Q: What surface of the target does this binder cover?

A: The target is the small ribosomal subunit protein eS24 from the TACK group of archaea. The binder covers a patch formed by an exposed loop, neighboring strands and short helical stretches. The effects discussed here, like the structures, come from a prediction model, and real binding may differ.

Q: The target sequence is: MNILSMEKRENKLLNRVEVIARVGFPGGTPKRAEIREEISKRLGKPVDLVFIRKIITEYGKREALVTATVYNRKEDALKFEPAHIIKRNEKGKEESK

The starting minibinder is: QSERERYKEAFKALLEKIANFLEENGEKGEEEALKSFTNYLEDMAENIKDEELRRKLLNDFLDLLEEFREKIPPRVFKKIIEIIKKNFQ

Structure prediction before any mutation:
Amino acid sequence: MNILSMEKRENKLLNRVEVIARVGFPGGTPKRAEIREEISKRLGKPVDLVFIRKIITEYGKREALVTATVYNRKEDALKFEPAHIIKRNEKGKEESK
Amino acid sequence: QSERERYKEAFKALLEKIANFLEENGEKGEEEALKSFTNYLEDMAENIKDEELRRKLLNDFLDLLEEFREKIPPRVFKKIIEIIKKNFQ
Repeated sequence: MNILSMEKRENKLLNRVEVIARVGFPGGTPKRAEIREEISKRLGKPVDLVFIRKIITEYGKREALVTATVYNRKEDALKFEPAHIIKRNEKGKEESK
Repeated sequence: QSERERYKEAFKALLEKIANFLEENGEKGEEEALKSFTNYLEDMAENIKDEELRRKLLNDFLDLLEEFREKIPPRVFKKIIEIIKKNFQ
């Protein structure tokens, strides 16, 4: 898969970047973890600081609209990112107990 | 810790960041602080589907904001009230 477009908005108060990306996938719908890795690569940020919020697939186009937040520090992520988003992104990363 | 208490803690931390940010940047920082606050609160409200929780948080946030009345410039304070009500009412 590849990123077709990316809009970024810096939030200096919360020390994070708010991302809206359109991604293309010629195969099946990509997993959250795959999108997370691709955004991490594009922004040059550790994957642990990237939080996928929404993945909205466009029927028939093999594209998705993805919203995400990317923090500069983990302490800010733990403080300001919603708990359900943190947990959702941990599940995509969870190896075992 | 309940979901409600986690949201309250995040909101209090946000107000602390606003107060500190404005202390450091003065009036020049007000537009950026309010833009960032608005974006954060809109995002939070969108992620809360439980209407009863949203109603409780509206009151919680206004109560927490009152604790910051002396630390936040009145113009910013008034706009924060408007933003809370717009998103949680």

Each candidate mutates the template, the best binder so far, and is compared with it. What does p.Asp43Glu do in helix 2?

A: It is predicted to be very helpful, and this candidate becomes the template. Both acids form a salt bridge with target Arg53, but the longer glutamate may reach it more comfortably. The gain comes despite binder Leu14 losing contact with target Leu13.

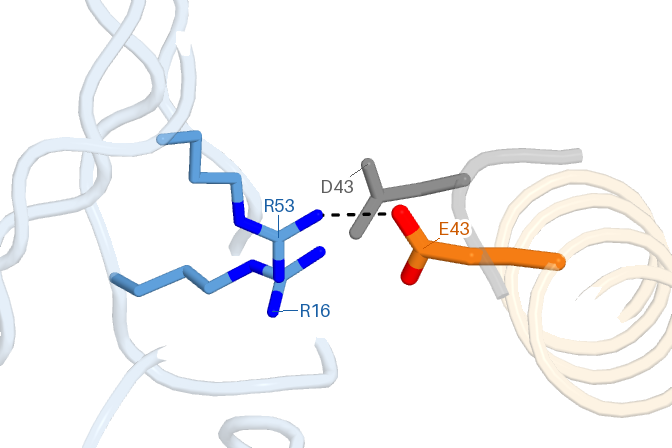
Binder p.Asp43Glu near target Arg16 and Arg53, with the old side chain gray, the new one orange and target residues blue. The close-ups each come from a single predicted structure, whose polar contacts are dashed; some don't hold up in repeat predictions, and the text doesn't count them.

Q: What about p.Phe21His in helix 1?

A: The calculation strongly disfavors it. Phenylalanine rests against target Lys12 and Leu13, whereas histidine keeps only Leu13. A smaller, more polar ring probably covers this loop less well, and a new salt bridge from binder Glu43 to target Arg16 does not compensate.

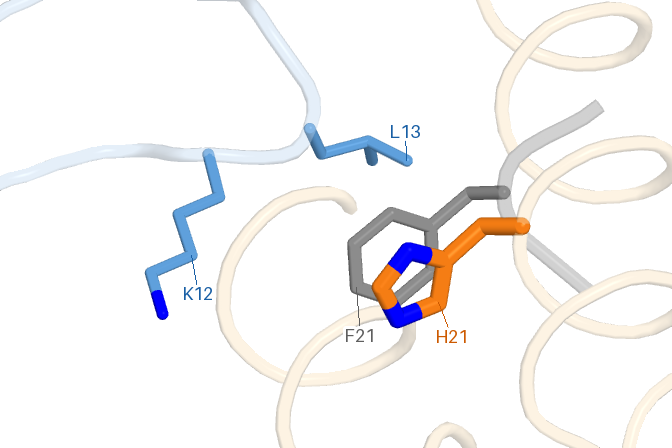
Binder p.Phe21His beside target Lys12 and Leu13.

Q: And p.Leu14Met with p.Lys17Met, both in helix 1?

A: The pair is predicted to be very harmful. In the template, both residues touch target Phe80, and the lysine also lies against target Leu13 and pairs with Asp76. The candidate cannot be placed reliably on the target, so its contacts offer no explanation.

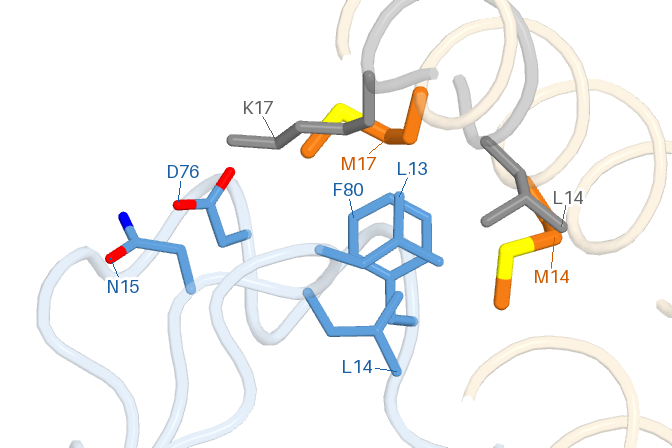
Binder p.Leu14Met and p.Lys17Met near target Leu13, Asp76 and Phe80.

Q: How does p.Lys17Asn fare alongside p.Asn39Glu in helix 2?

A: The calculation favors this candidate, making it the new template. Asn17 gives up the lysine's packing and salt bridge, but hydrogen-bonds to the backbone of target Leu13 and removes a positive charge near target Arg73. Position 39, previously without a steady partner, now pairs with target Arg9, although target Glu18 is close. Either mutation could account for the gain.

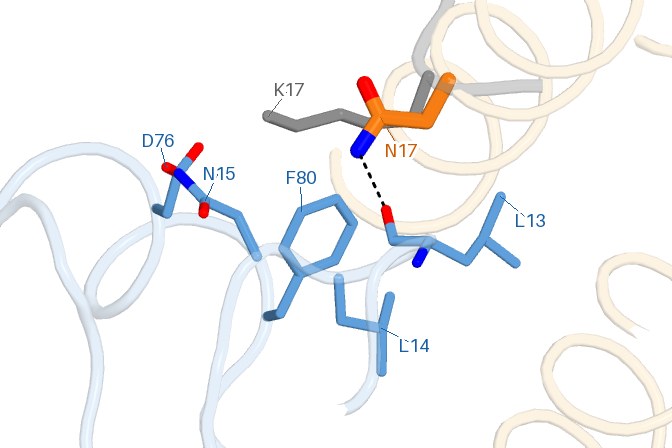
Binder p.Lys17Asn near target Leu13, Asp76 and Phe80.

Q: What happens with p.Ala13Pro and p.Asn17Tyr in helix 1?

A: Together they are predicted to be harmful. Proline adds target Lys79 to alanine's contact with Phe80, and tyrosine touches target Leu13, Asp76 and Phe80, hydrogen-bonding to Asp76. However, the target backbone loses its hydrogen bonds with binder Asn17 and Arg6. Proline may also strain the helix.

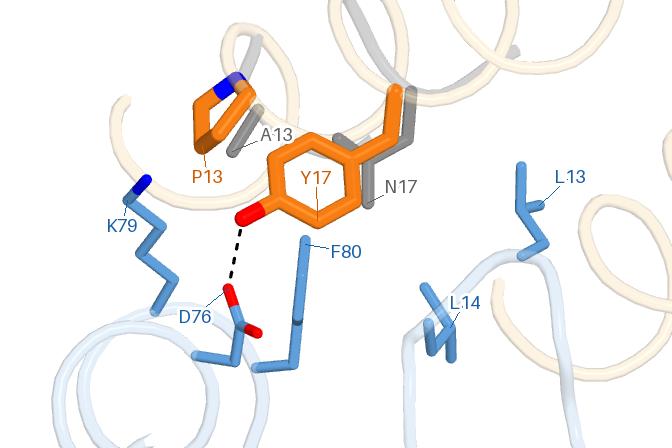
Binder p.Ala13Pro and p.Asn17Tyr near target Leu13, Asp76, Lys79 and Phe80.

Q: And p.Leu14Glu with p.Asn17His?

A: This candidate is strongly disfavored by the calculation. The binder sits differently, with both new residues engaging target Arg53. Position 14 leaves target Leu13 and Phe80, and position 17 loses its backbone bond. A charge plausibly suits that oily patch poorly, though the two effects cannot be separated.

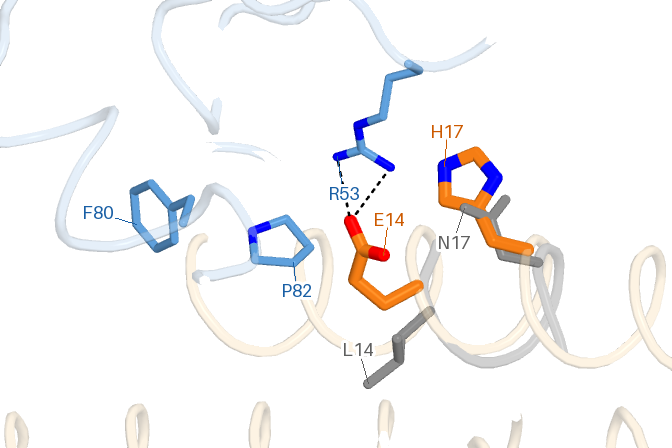
Binder p.Leu14Glu and p.Asn17His near target Arg53, Phe80 and Pro82, with the old binder laid onto the new pose.

Q: What of p.Asn17Asp with p.Glu43Pro?

A: They are predicted to be very harmful, and no dependable binding arrangement emerges. Proline cannot replace glutamate's salt bridge to target Arg53 and may distort helix 2. Aspartate lacks the amide that probably donates Asn17's hydrogen bond to target Leu13.

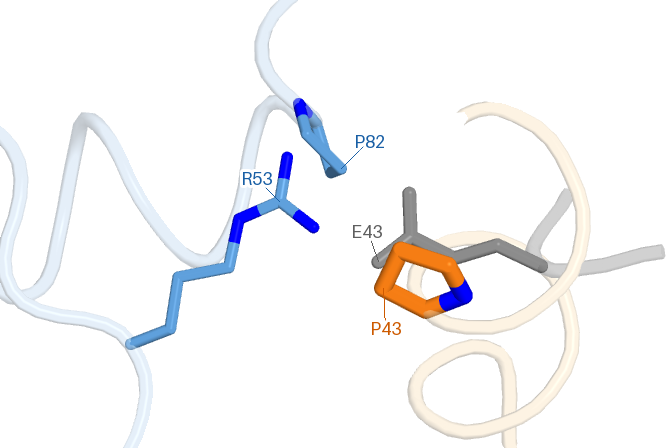
Binder p.Glu43Pro near target Arg53 and Pro82.

Q: Suppose the candidate carries p.Glu39Asp and p.Glu43Ala.

A: The calculation disfavors it by a wide margin. The salt bridges to target Arg9 and Arg53 both vanish, and neither new residue finds a stable partner. Aspartate may be too short at position 39, while alanine has no charge to offer.

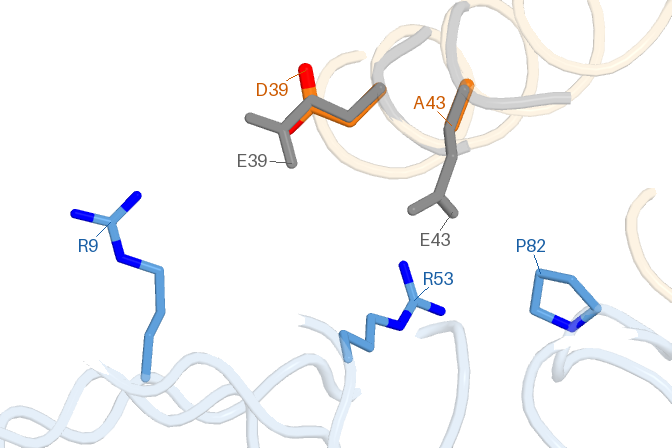
Binder p.Glu39Asp and p.Glu43Ala near target Arg9, Arg53 and Pro82.

Q: How about p.Tyr40Trp and p.Glu43Asn in helix 2?

A: The combination is predicted to be harmful. Tryptophan preserves tyrosine's packing on target Leu14 and Phe80 and its hydrogen bond to the Phe80 backbone. Neutral asparagine only grazes target Arg53, and binder Arg6 loses its contacts. These losses probably outweigh some added packing by helix 1.

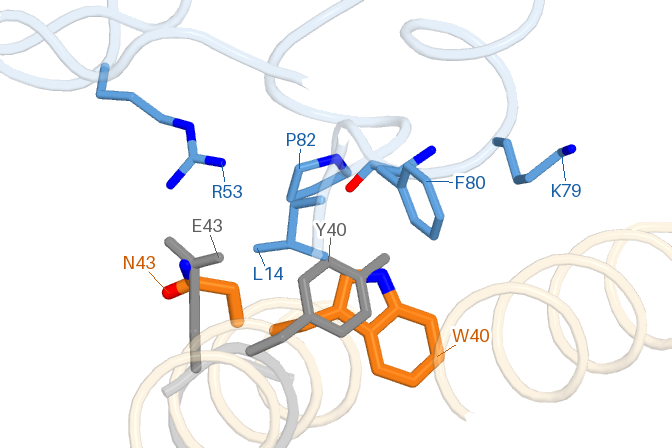
Binder p.Tyr40Trp and p.Glu43Asn near target Leu14, Arg53 and Phe80.

Q: What does p.Ala13Val do alone?

A: The calculation disfavors it. Valine touches target Lys79 as well as Phe80, but binder Tyr40 loses its hydrogen bond and binder Leu14 leaves target Leu13. The branched side chain may nudge the interface out of alignment.

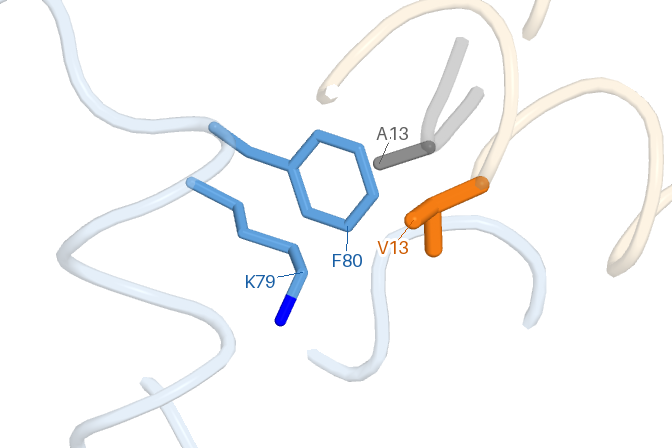
Binder p.Ala13Val beside target Lys79 and Phe80.

Q: And p.Ala13Gly with p.Ser36Leu in helix 2?

A: This pair is predicted to be helpful and is carried into the template. Glycine only brushes target Lys79 and Phe80. Leucine trades serine's hydrogen bond to target Asn11 for packing against it, while still touching target Leu13. Better nonpolar coverage of the loop, more room at position 13, or both could be responsible.

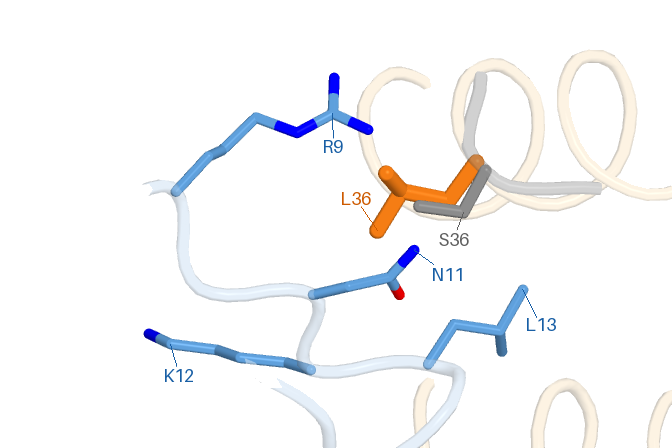
Binder p.Ser36Leu near target Asn11, Lys12 and Leu13.

Q: What comes of p.Ile18Trp in helix 1 with p.Tyr40Phe?

A: The candidate is disfavored by the calculation. Tryptophan touches target Leu13 as isoleucine does. Phenylalanine keeps the packing on target Leu14 and Phe80 but, lacking a hydroxyl, cannot bond to the Phe80 backbone. That loss is a plausible cause, though tryptophan's bulk may contribute.

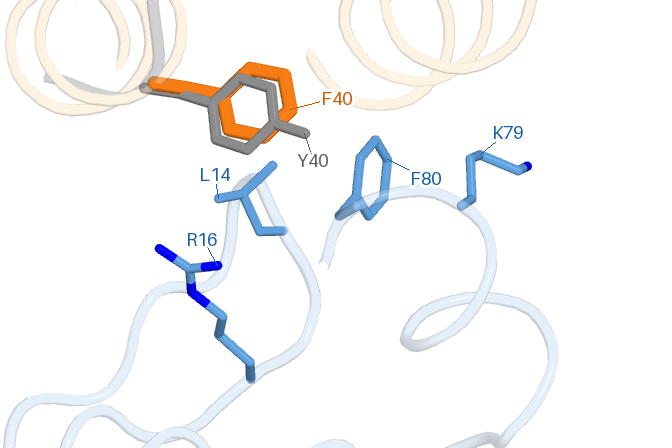
Binder p.Tyr40Phe near target Leu14, Lys79 and Phe80.

Q: And p.Ala10Ile in helix 1?

A: It is predicted to be harmful. Alanine scarcely reaches target Lys79 and Phe80, while isoleucine packs against Phe80. The contacts do not explain the decline.

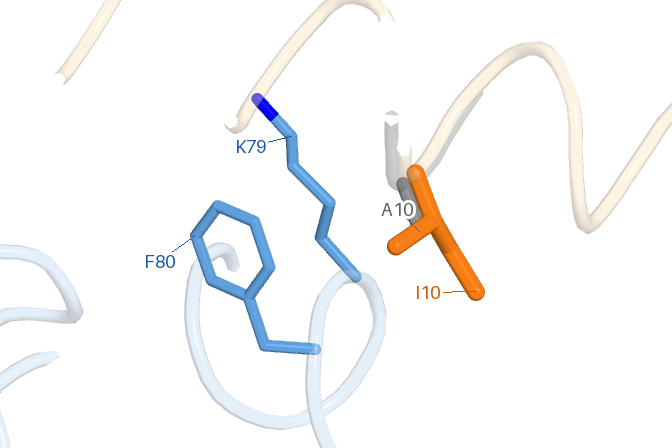
Binder p.Ala10Ile beside target Lys79 and Phe80.

Q: How do p.Gly13Tyr and p.Glu43Asp compare with the template?

A: The calculation disfavors them. Tyrosine adds packing on target Lys79 and Phe80 and a hydrogen bond to target Asp76, but binder Tyr40 loses its backbone bond, as it does with valine at position 13. Aspartate still pairs with target Arg53, yet undoes an earlier gain.

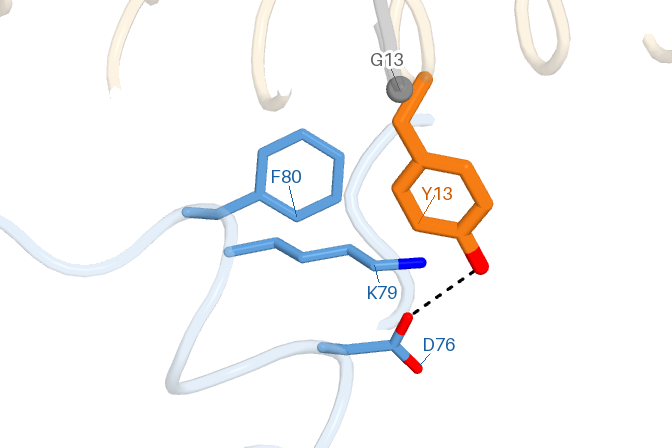
Binder p.Gly13Tyr near target Asp76, Lys79 and Phe80.

Q: What about p.Arg6Tyr and p.Asn17Leu in helix 1?

A: They are predicted to be very harmful. Arginine hydrogen-bonds to the backbone of target Leu78 and Glu81, whereas tyrosine bonds to that of Glu81 and Ala83. Leucine packs against target Leu13, Leu14 and Phe80 but forfeits asparagine's hydrogen bond. Extra nonpolar contact seems a poor substitute for the original polar links.

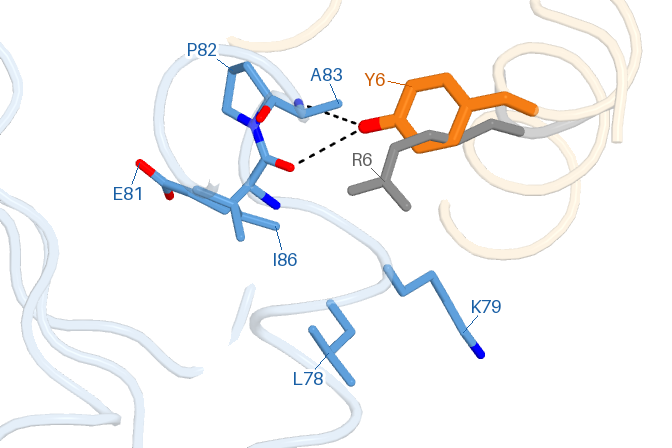
Binder p.Arg6Tyr near target Leu78, Glu81 and Ala83.

Q: And p.Leu36Phe with p.Asn47Gln in helix 2?

A: These are predicted to be harmless but bring no clear gain, so the template stays. Phenylalanine keeps leucine's contacts with target Asn11 and Leu13 and adds Arg9. Glutamine rests on target Pro82, which asparagine only skims. Both sites appear to tolerate some extra size.

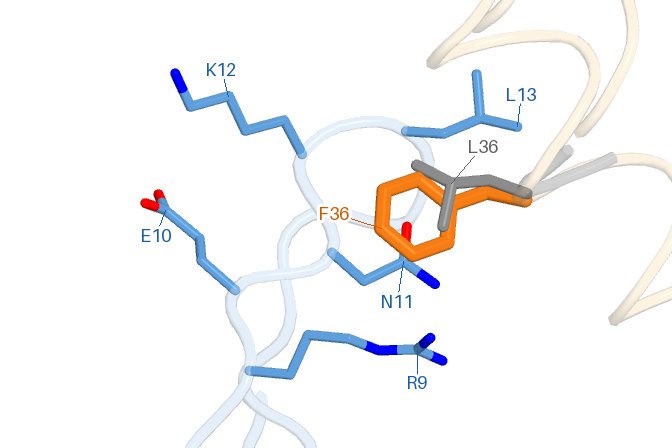
Binder p.Leu36Phe near target Arg9, Asn11 and Leu13.

Q: What does p.Arg6Phe do?

A: It is disfavored by the calculation. The ring makes only glancing contact and loses arginine's hydrogen bonds to target Leu78 and Glu81, along with its packing on Ala83. Backbone carbonyls here probably suit a long, positively charged donor.

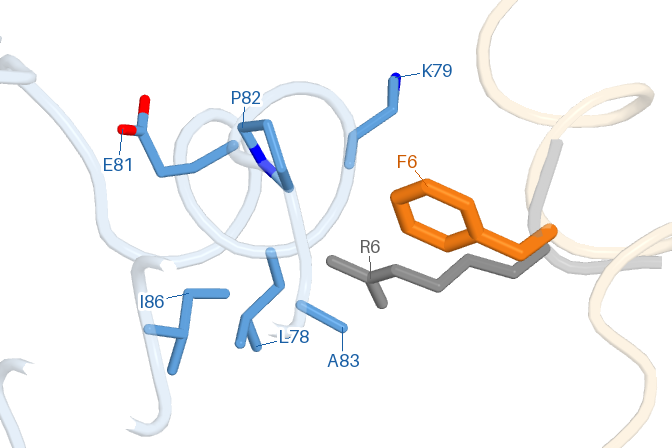
Binder p.Arg6Phe near target Leu78, Lys79, Glu81 and Ala83.

Q: And p.Glu9Asp with p.Ala10Gly in helix 1?

A: The pair is predicted to be harmful. Before and after, both positions hardly touch target Lys79, and position 10 also skims Phe80, so contacts give no reason. Both replacements form helices less readily, which may matter.

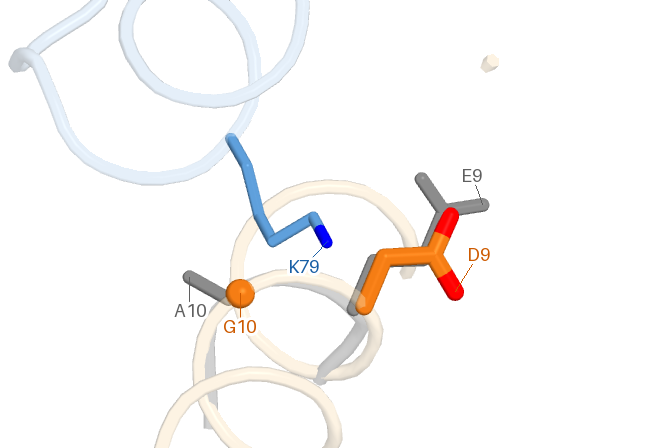
Binder p.Glu9Asp and p.Ala10Gly near target Lys79.

Q: What about p.Glu39Lys with p.Glu43His?

A: The calculation strongly disfavors them. Both salt bridges disappear: lysine finds no lasting partner, and histidine only brushes target Arg53 and Pro82. Target Arg9 and Arg53 appear to prefer acidic partners.

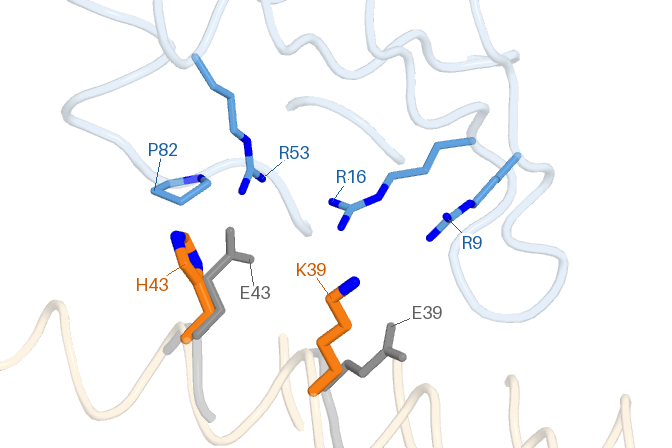
Binder p.Glu39Lys and p.Glu43His near target Arg9, Arg16 and Arg53.

Q: Which design comes out best overall?

A: The one carrying p.Ala13Gly, p.Lys17Asn, p.Ser36Leu, p.Asn39Glu and p.Asp43Glu. The calculation strongly favors it over the start and models its interface confidently.

Its sequence is: QSERERYKEAFKGLLENIANFLEENGEKGEEEALKLFTEYLEEMAENIKDEELRRKLLNDFLDLLEEFREKIPPRVFKKIIEIIKKNFQ

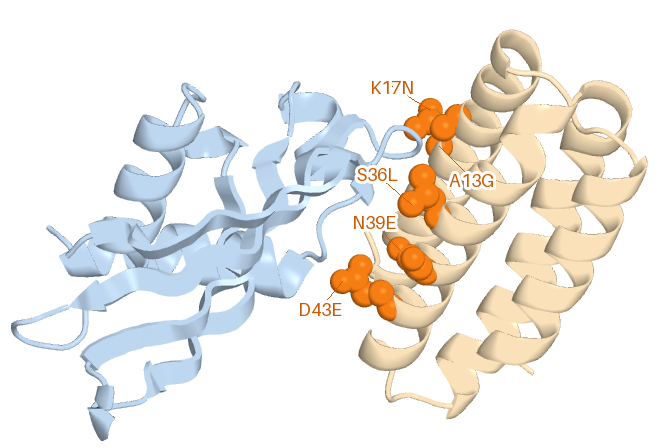
The final complex, with the target pale blue, the binder pale orange and side chains that differ from the start as orange spheres.

Q: What does this target want from a binder?

A: The predictions favor a nonpolar center bordered by specific polar contacts. Binder Leu14, Ile18, Phe21 and Leu36 cover the target's Asn11 to Leu13 stretch, while binder Tyr40 lies against target Leu14 and Phe80. Binder Arg6, Asn17 and Tyr40 supply hydrogen bonds to the target backbone, and glutamates at binder positions 39 and 43 meet target Arg9 and Arg53. Among the gains, only Glu43 is isolated by a single mutation.

The predictions also favor keeping binder position 13 small and position 10 as alanine. They argue against shortening or neutralizing the glutamates, putting histidine at position 21, or trading backbone hydrogen bonds for bulk, since added contact alone often fails to improve the modelled binding.